# Side-chain replacements in a minibinder against a cell wall galactomannoprotein

The target is a cell wall galactomannoprotein from Nectriaceae.

Target sequence: MQFKRFTVITGMLAISSVHAAVNMTDIIGDIGDIASLAGEIVTLCSNLDITTILTSAPKIVENIGQIVEIITSDAEAIGSDTNSTTTSLYSTSDETEACDGLQMFLESVGQVAGSVADNLDVVSNTPFSGAVSDIISSIKDGVDEFGSKILEIVPSCNETTSSYSLESVEASFNACLEKLS

Starting binder sequence: MKYYRAKNLKLGKGHYLFLIEDGDNLKAIMFLYNKFKKKYYKISLDLKKIDGEWYVEGYDKPFDESEVEELDLIEIPEEEALKVIKELEKQLQ

The predicted pose of the binder on its target:
Amino acid sequence: MQFKRFTVITGMLAISSVHAAVNMTDIIGDIGDIASLAGEIVTLCSNLDITTILTSAPKIVENIGQIVEIITSDAEAIGSDTNSTTTSLYSTSDETEACDGLQMFLESVGQVAGSVADNLDVVSNTPFSGAVSDIISSIKDGVDEFGSKILEIVPSCNETTSSYSLESVEASFNACLEKLS
Amino acid sequence: MKYYRAKNLKLGKGHYLFLIEDGDNLKAIMFLYNKFKKKYYKISLDLKKIDGEWYVEGYDKPFDESEVEELDLIEIPEEEALKVIKELEKQLQ
Repeated sequence: MQFKRFTVITGMLAISSVHAAVNMTDIIGDIGDIASLAGEIVTLCSNLDITTILTSAPKIVENIGQIVEIITSDAEAIGSDTNSTTTSLYSTSDETEACDGLQMFLESVGQVAGSVADNLDVVSNTPFSGAVSDIISSIKDGVDEFGSKILEIVPSCNETTSSYSLESVEASFNACLEKLS
Repeated sequence: MKYYRAKNLKLGKGHYLFLIEDGDNLKAIMFLYNKFKKKYYKISLDLKKIDGEWYVEGYDKPFDESEVEELDLIEIPEEEALKVIKELEKQLQ
């Protein structure tokens, strides 16, 4: 699921090159895909055991890899657009949808962090722990970048009282990394 | 000695699992692909057969053989297994 790499100039008076604006609908769809992948990871972690690791570990790594791929692609798309600011003038309903999407994203990846934390005894006592540490670091870096990019284009999405803020999710991943080291 | 490789799609792209059976001893060697670093992690488990069940060395819980069945293992020649393992070990983290 690769993002389109079109470039569209929205100004009417410039010599034409075509720039693709950031498509918030595609990003929200990608968040839905991330939530599905995260749910599968949570289920796999709940059944994680030394006797199931040969079937569960590859599935977990694959799903996390797909999440990181989606996050990185979307963060890059948003970042490439910031200096030219394609004015996708967001309506109030578009901003609400983007903020709801960001919240779903943070809840999904936060649940991954929580699942890893809940199973740290199993993970730490297997040869899988080093791989988990590197994977968790990769997803944390992607989460920080993607979350920050969304807040740049829709600043009204600042967190309220949810247990899943960008700060709290980052702290959850850092706690996992500290215990895995 | 018998060598097996997992063939089914549940491993995803780029991952490998090898099983090396030597009587009552089994070694599982898994290579997990890190897309971000474009390198492999190697995971090894040693198992022993005790009273008809496989146990991971150091653990008192028997290995669930039904989990391995879903990997669709195929027997492969030793030379093929060792060649691929050696090549993958050059790409470790």

All structures and binding outcomes described here are computed predictions, not measurements.

1. The first design changes Leu17 to Glu in the binder's second strand, where leucine rests against target Leu54. Predicted binding is essentially unchanged, and the starting binder remains the parent sequence. Glu17 still touches Leu54, perhaps because its methylene groups can supply some of leucine's nonpolar surface.

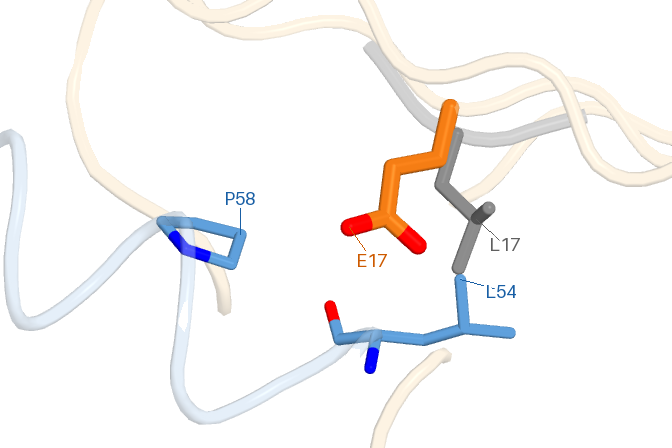
Leu17 to Glu, with the old side chain gray, the new one orange, and target Leu54 and Pro58 blue. Only one of the repeated predictions is pictured each time, with dashes for its possible hydrogen bonds; some don't hold up in repeat predictions, and the text doesn't count them.

2. Ala28 to Leu enlarges a third-strand residue that also touches target Leu54. The replacement is predicted to be harmful. Leu28 keeps the contact, but binder His15, Leu32 and Leu45 lose target Val61, Ala57 and Leu54, respectively. The extra bulk probably disturbs the fit of its neighbors.

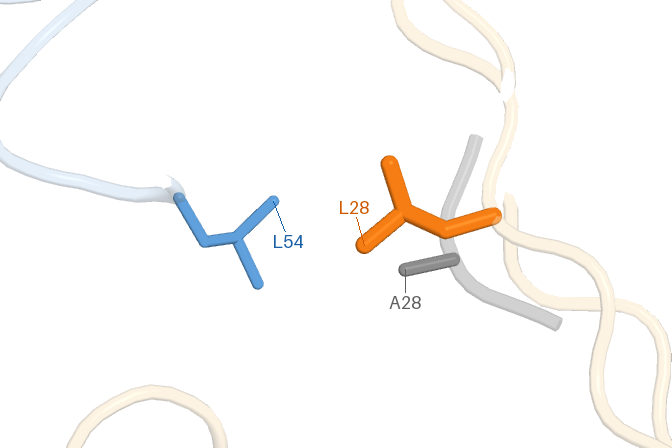
Ala28 to Leu, beside target Leu54.

3. Met30 to Gly removes a third-strand side chain that lies against target Leu54 and Pro58. This is predicted to be harmless, though it offers no advantage and is not kept. Gly30 makes no lasting contact, and binder Tyr59 loses its hydrogen bond to the backbone of target Asn125. A new contact between binder Phe36 and target Ile135 may compensate.

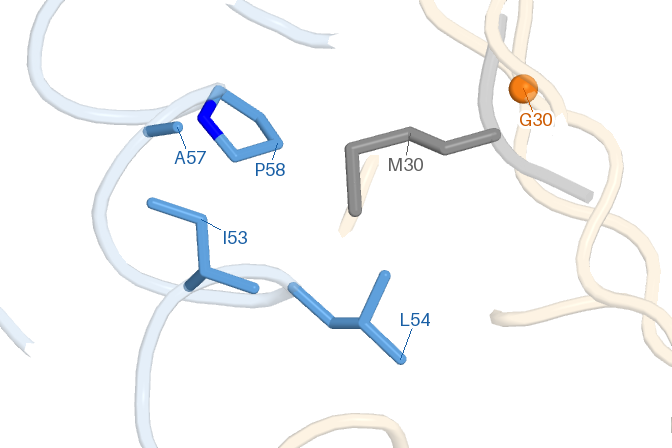
Met30 to Gly, with target Ile53, Leu54, Ala57 and Pro58.

4. Four loop replacements come together: His15 to Leu, Lys35 to Pro, Tyr59 to Asp and Pro62 to Asp. In the parent sequence, His15 hydrogen-bonds to target Glu62, Lys35 forms a salt bridge with target Glu69, Tyr59 meets target Ile50 and Asn125, and Pro62 grazes target Thr51. The result is a predicted loss. The polar links of the first three positions disappear, and binder Leu17, Ala28 and Met30 all leave target Leu54. No single replacement can be assigned the blame.

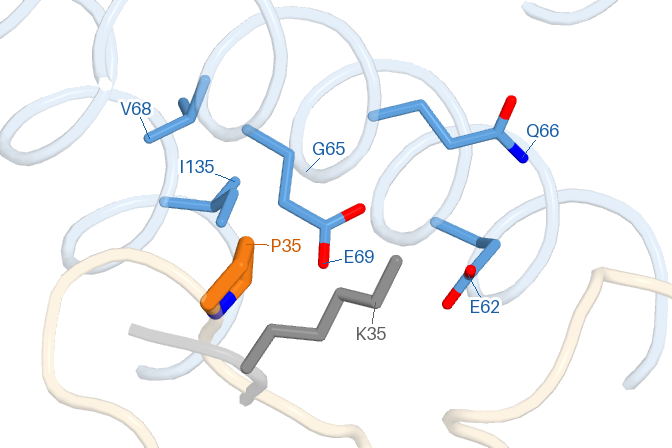
Lys35 to Pro, with target residues including Gly65, Val68 and Glu69.

5. Leu32 to Lys alters a third-strand residue seated on target Ala57, Pro58, Val61 and Phe128. A large predicted loss follows. The model finds no reliable bound arrangement, so new contacts cannot be read. The likely cause is the cost of stripping water from a charged amine to place it on a nonpolar patch.

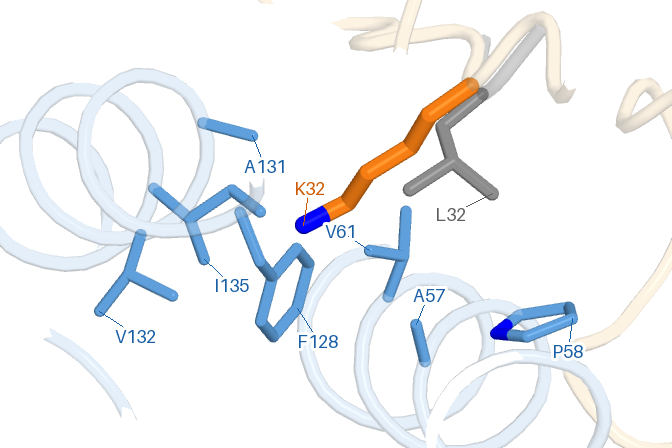
Leu32 to Lys, with target residues including Ala57, Pro58, Val61 and Phe128.

6. This design combines Gly12 to Gln, Leu32 to Lys, Phe36 to Met and Glu70 to Asp. Leu32 occupies the patch just described, loop residue Gly12 skims target Glu62, loop residue Phe36 touches target Val68 and Ser138, and helical Glu70 pairs with target Lys59. The set is predicted to be very harmful, and the binder's placement is uncertain. Lys32 could account for this alone, so little is learned about the others.

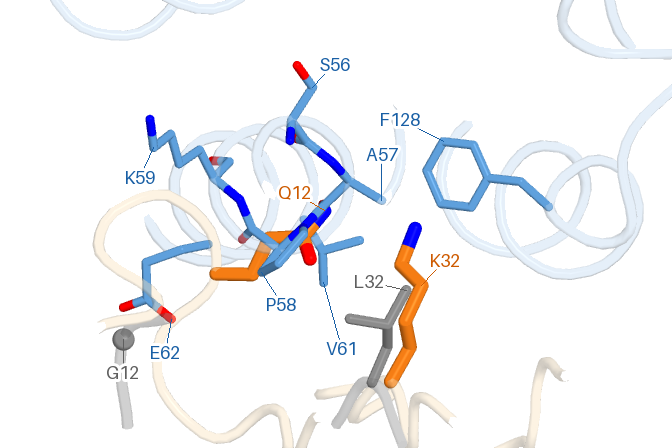
Leu32 to Lys and Gly12 to Gln, with target residues including Pro58, Val61, Glu62 and Phe128.

7. Leu32 to Ile accompanies Leu45 to Lys, Lys61 to Glu and Val68 to Arg. Leu32 covers its nonpolar patch, fourth-strand Leu45 touches target Leu54 and Pro127, and loop residue Lys61 pairs with target Asp49; the binder's helical Val68 has no regular partner. The predicted loss is large, with no dependable complex. Charge buried at position 45 and repulsion between Glu61 and target Asp49 are both plausible causes, but neither is isolated.

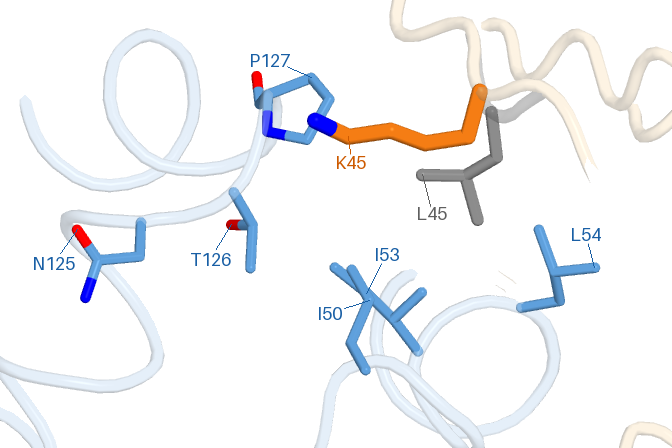
Leu45 to Lys, with target residues including Ile50, Ile53, Leu54 and Pro127.

8. Leu45 to Ser changes only the binder residue that spans target Leu54 and Pro127. It is predicted to be very harmful. The binder has no well-defined position on the target, which suggests that a short, polar side chain cannot fill this hydrophobic site as leucine does.

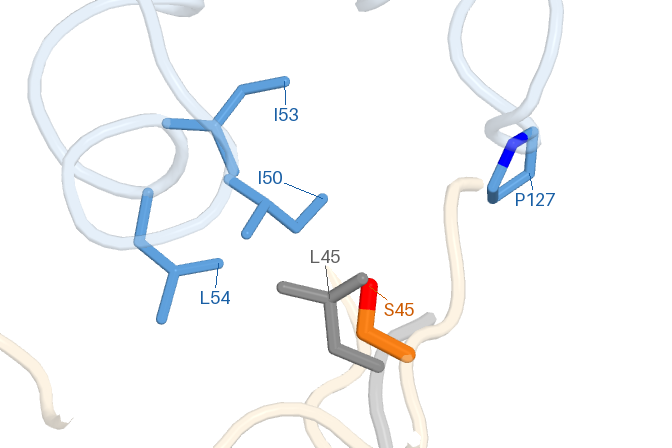
Leu45 to Ser, with target Ile50, Ile53, Leu54 and Pro127.

9. Leu32 to Met, Phe36 to Tyr, Leu45 to Thr and Leu71 to Ala are made together. The original residues touch target Phe128, Val68, Leu54 and Thr55, respectively, among others. A large loss is predicted, and no trustworthy interface emerges. Thr45 is a reasonable suspect, being small and polar like serine, although the other replacements may contribute.

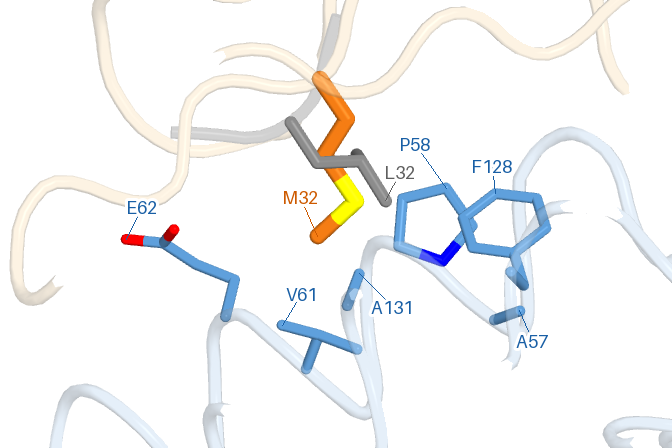
Leu32 to Met, with target residues including Ala57, Pro58, Val61 and Phe128.

10. Lys35 to Leu replaces a loop residue that touches target Gly65 and forms a salt bridge with target Glu69. Predicted binding holds steady, and the parent sequence stays. Leu35 retains the Gly65 contact without the ion pair. The bridge apparently contributes little, as is common where water competes for both charges.

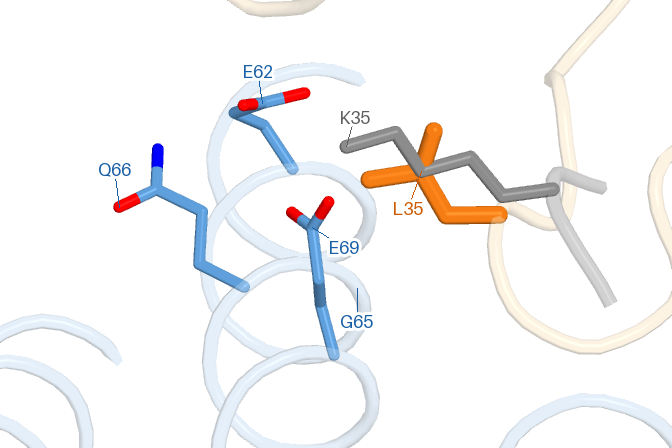
Lys35 to Leu, with target Glu62, Gly65, Gln66 and Glu69.

11. In the binder's helix, Glu67 to His changes a residue that lies against target Thr52 and hydrogen-bonds to target Thr55. The replacement is predicted to be harmless but is not carried forward. Histidine reproduces both interactions, so hydrogen bonding may matter more here than negative charge.

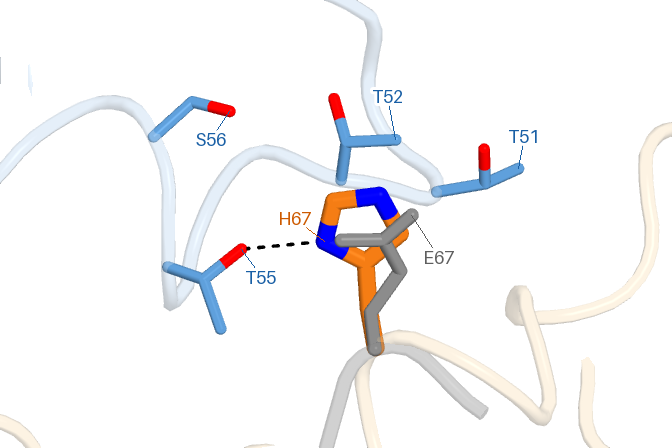
Glu67 to His, with target Thr51, Thr52, Thr55 and Ser56.

12. Tyr59 to Asp now appears alone, replacing the ring that rests on target Ile50 and hydrogen-bonds to the target backbone at Asn125. The outcome is a predicted loss. Asp59 still reaches Ile50 but sits near the like-charged target Asp49, and binder Leu17 leaves target Leu54. Since design 3 gives up the same hydrogen bond without penalty, repulsion or reduced nonpolar surface is the likelier explanation.

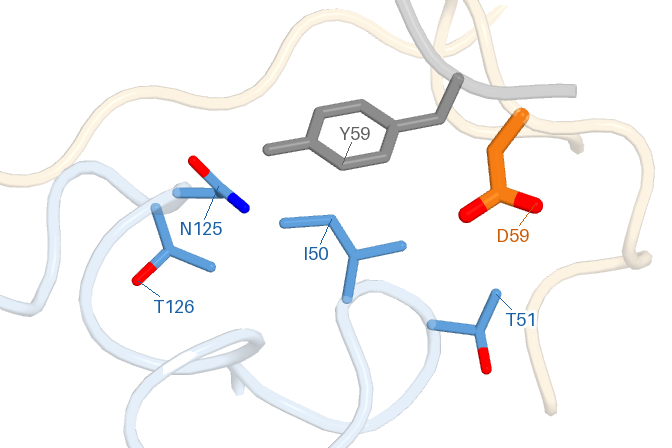
Tyr59 to Asp, with target Ile50, Thr51, Asn125 and Thr126.

13. Tyr41 to Leu exchanges a fourth-strand aromatic residue that touches target Ala131. This is predicted to be harmful. Leu41 keeps Ala131 and adds target Asp134 and Ile135, but binder Leu32 loses target Phe128 and binder Ile43 loses target Pro127. The added local contacts may come at the expense of the sheet's overall fit.

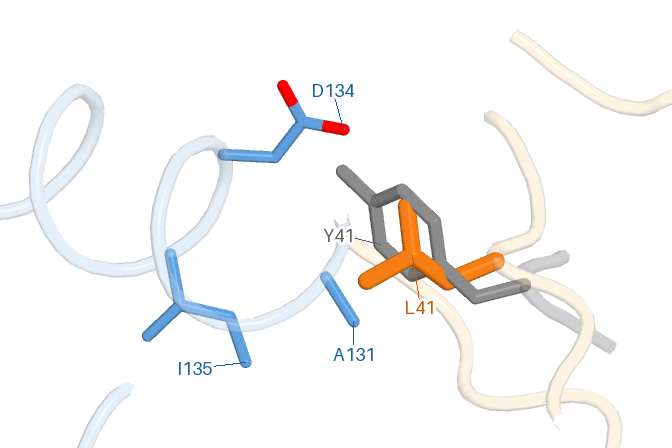
Tyr41 to Leu, with target Ala131, Asp134 and Ile135.

14. Leu11 to Ala shortens a loop residue in contact with target Pro58. The design brings a predicted gain and becomes the parent sequence. Ala11 has no persistent contact, binder Leu71 now reaches target Leu54, and binder Tyr59 loses its hydrogen bond. Trimming the loop may let the binder settle differently, but the contacts do not clearly explain the gain.

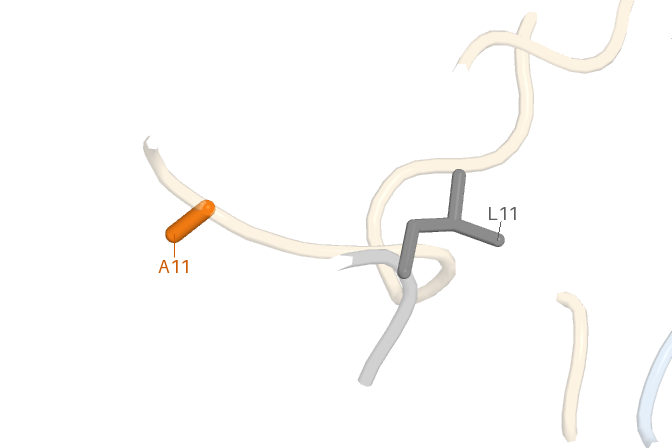
Leu11 to Ala, with no target residue near enough to be drawn.

15. With Ala11 in place, Phe63 to Ser replaces a loop residue covering target Thr51 and Leu54. The predicted loss is large. Ser63 only grazes Thr51 and no longer reaches Leu54, while binder Met30 parts from target Phe128. The ring probably provides hydrophobic cover that serine cannot.

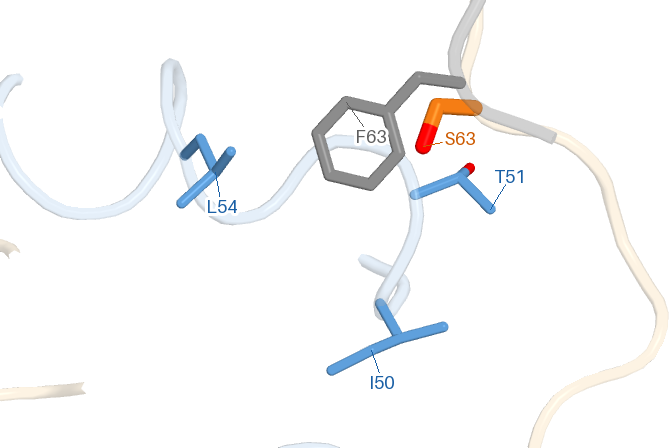
Phe63 to Ser, with target Ile50, Thr51 and Leu54.

16. Ala6 to Lys, Lys10 to Tyr, Lys13 to Trp and Leu17 to Met are introduced together. First-strand Ala6 and loop residue Lys10 have no lasting target contacts, loop residue Lys13 touches target Glu62, and Leu17 touches target Leu54. The combination is predicted to be helpful, and all four enter the parent sequence. Trp13 lies across target Glu62 and Gly65, Met17 only brushes Leu54, and Lys6 and Tyr10 stay off the interface. Binder Phe36 gains target Ile135 and binder Lys37 hydrogen-bonds to target Ser137, while binder Leu9 loses target Pro58 and binder His15 loses its bond to Glu62. A broad indole may suit the flat helix surface at glycine, but its contribution is not isolated.

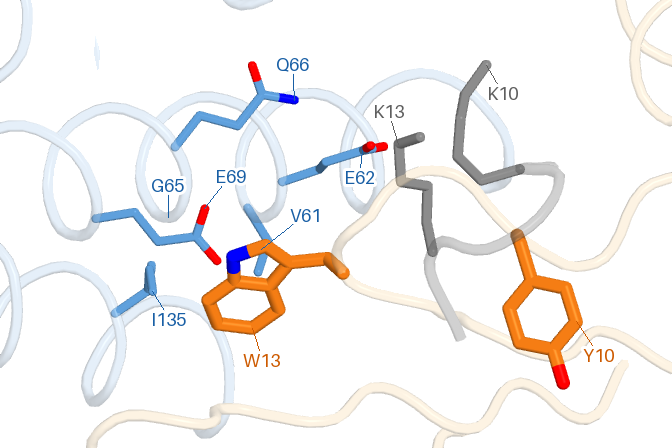
Lys13 to Trp and Lys10 to Tyr, with target residues including Val61, Glu62, Gly65 and Gln66.

17. Glu57 to Asp shortens a binder loop residue that has no steady partner on the target. No appreciable change is predicted, and the parent sequence is retained. Asp57 likewise makes no lasting contact, so this charge-preserving replacement probably leaves the interface undisturbed.

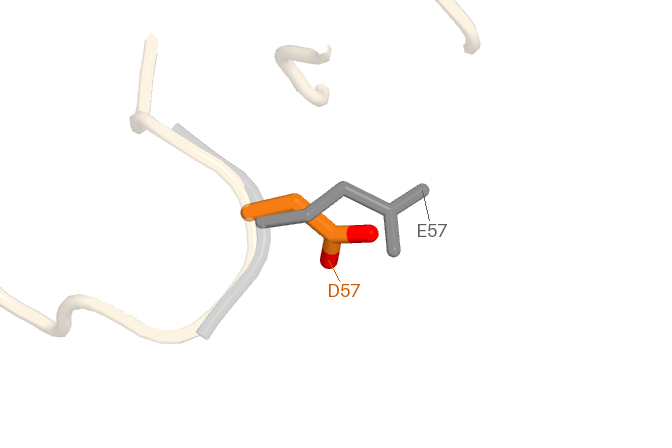
Glu57 to Asp, with no target residue near enough to be drawn.

Design 16 is the best overall, with a large predicted gain over the starting binder. It carries Ala6 to Lys, Lys10 to Tyr, Leu11 to Ala, Lys13 to Trp and Leu17 to Met, and its interface is modelled with confidence.

Final binder sequence: MKYYRKKNLYAGWGHYMFLIEDGDNLKAIMFLYNKFKKKYYKISLDLKKIDGEWYVEGYDKPFDESEVEELDLIEIPEEEALKVIKELEKQLQ

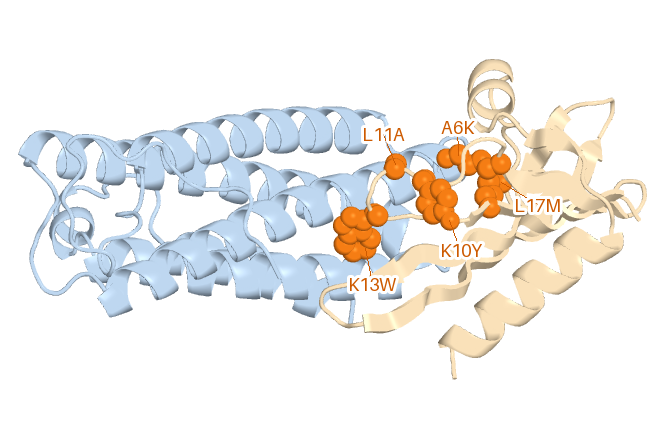
The final complex, with the target pale blue, the binder pale orange, and side chains that differ from the start as orange spheres.

The predictions favor a binder that covers the target's nonpolar surface around Leu54, Pro58, Pro127 and Phe128. Binder Leu32, Leu45 and Phe63 appear to carry this interface and to need substantial hydrophobic side chains, since a single polar or charged replacement at each gives a large predicted loss. Around them, the model prefers alanine to leucine at binder positions 11 and 28, and favors keeping tyrosine at 41 and 59. Trp13 is supported only as part of a group, while positions 17, 30, 35 and 67 tolerate the single replacements tried. The predictions argue against charge or small polar groups in the hydrophobic center, extra bulk at binder position 28, and an acidic side chain close to target Asp49.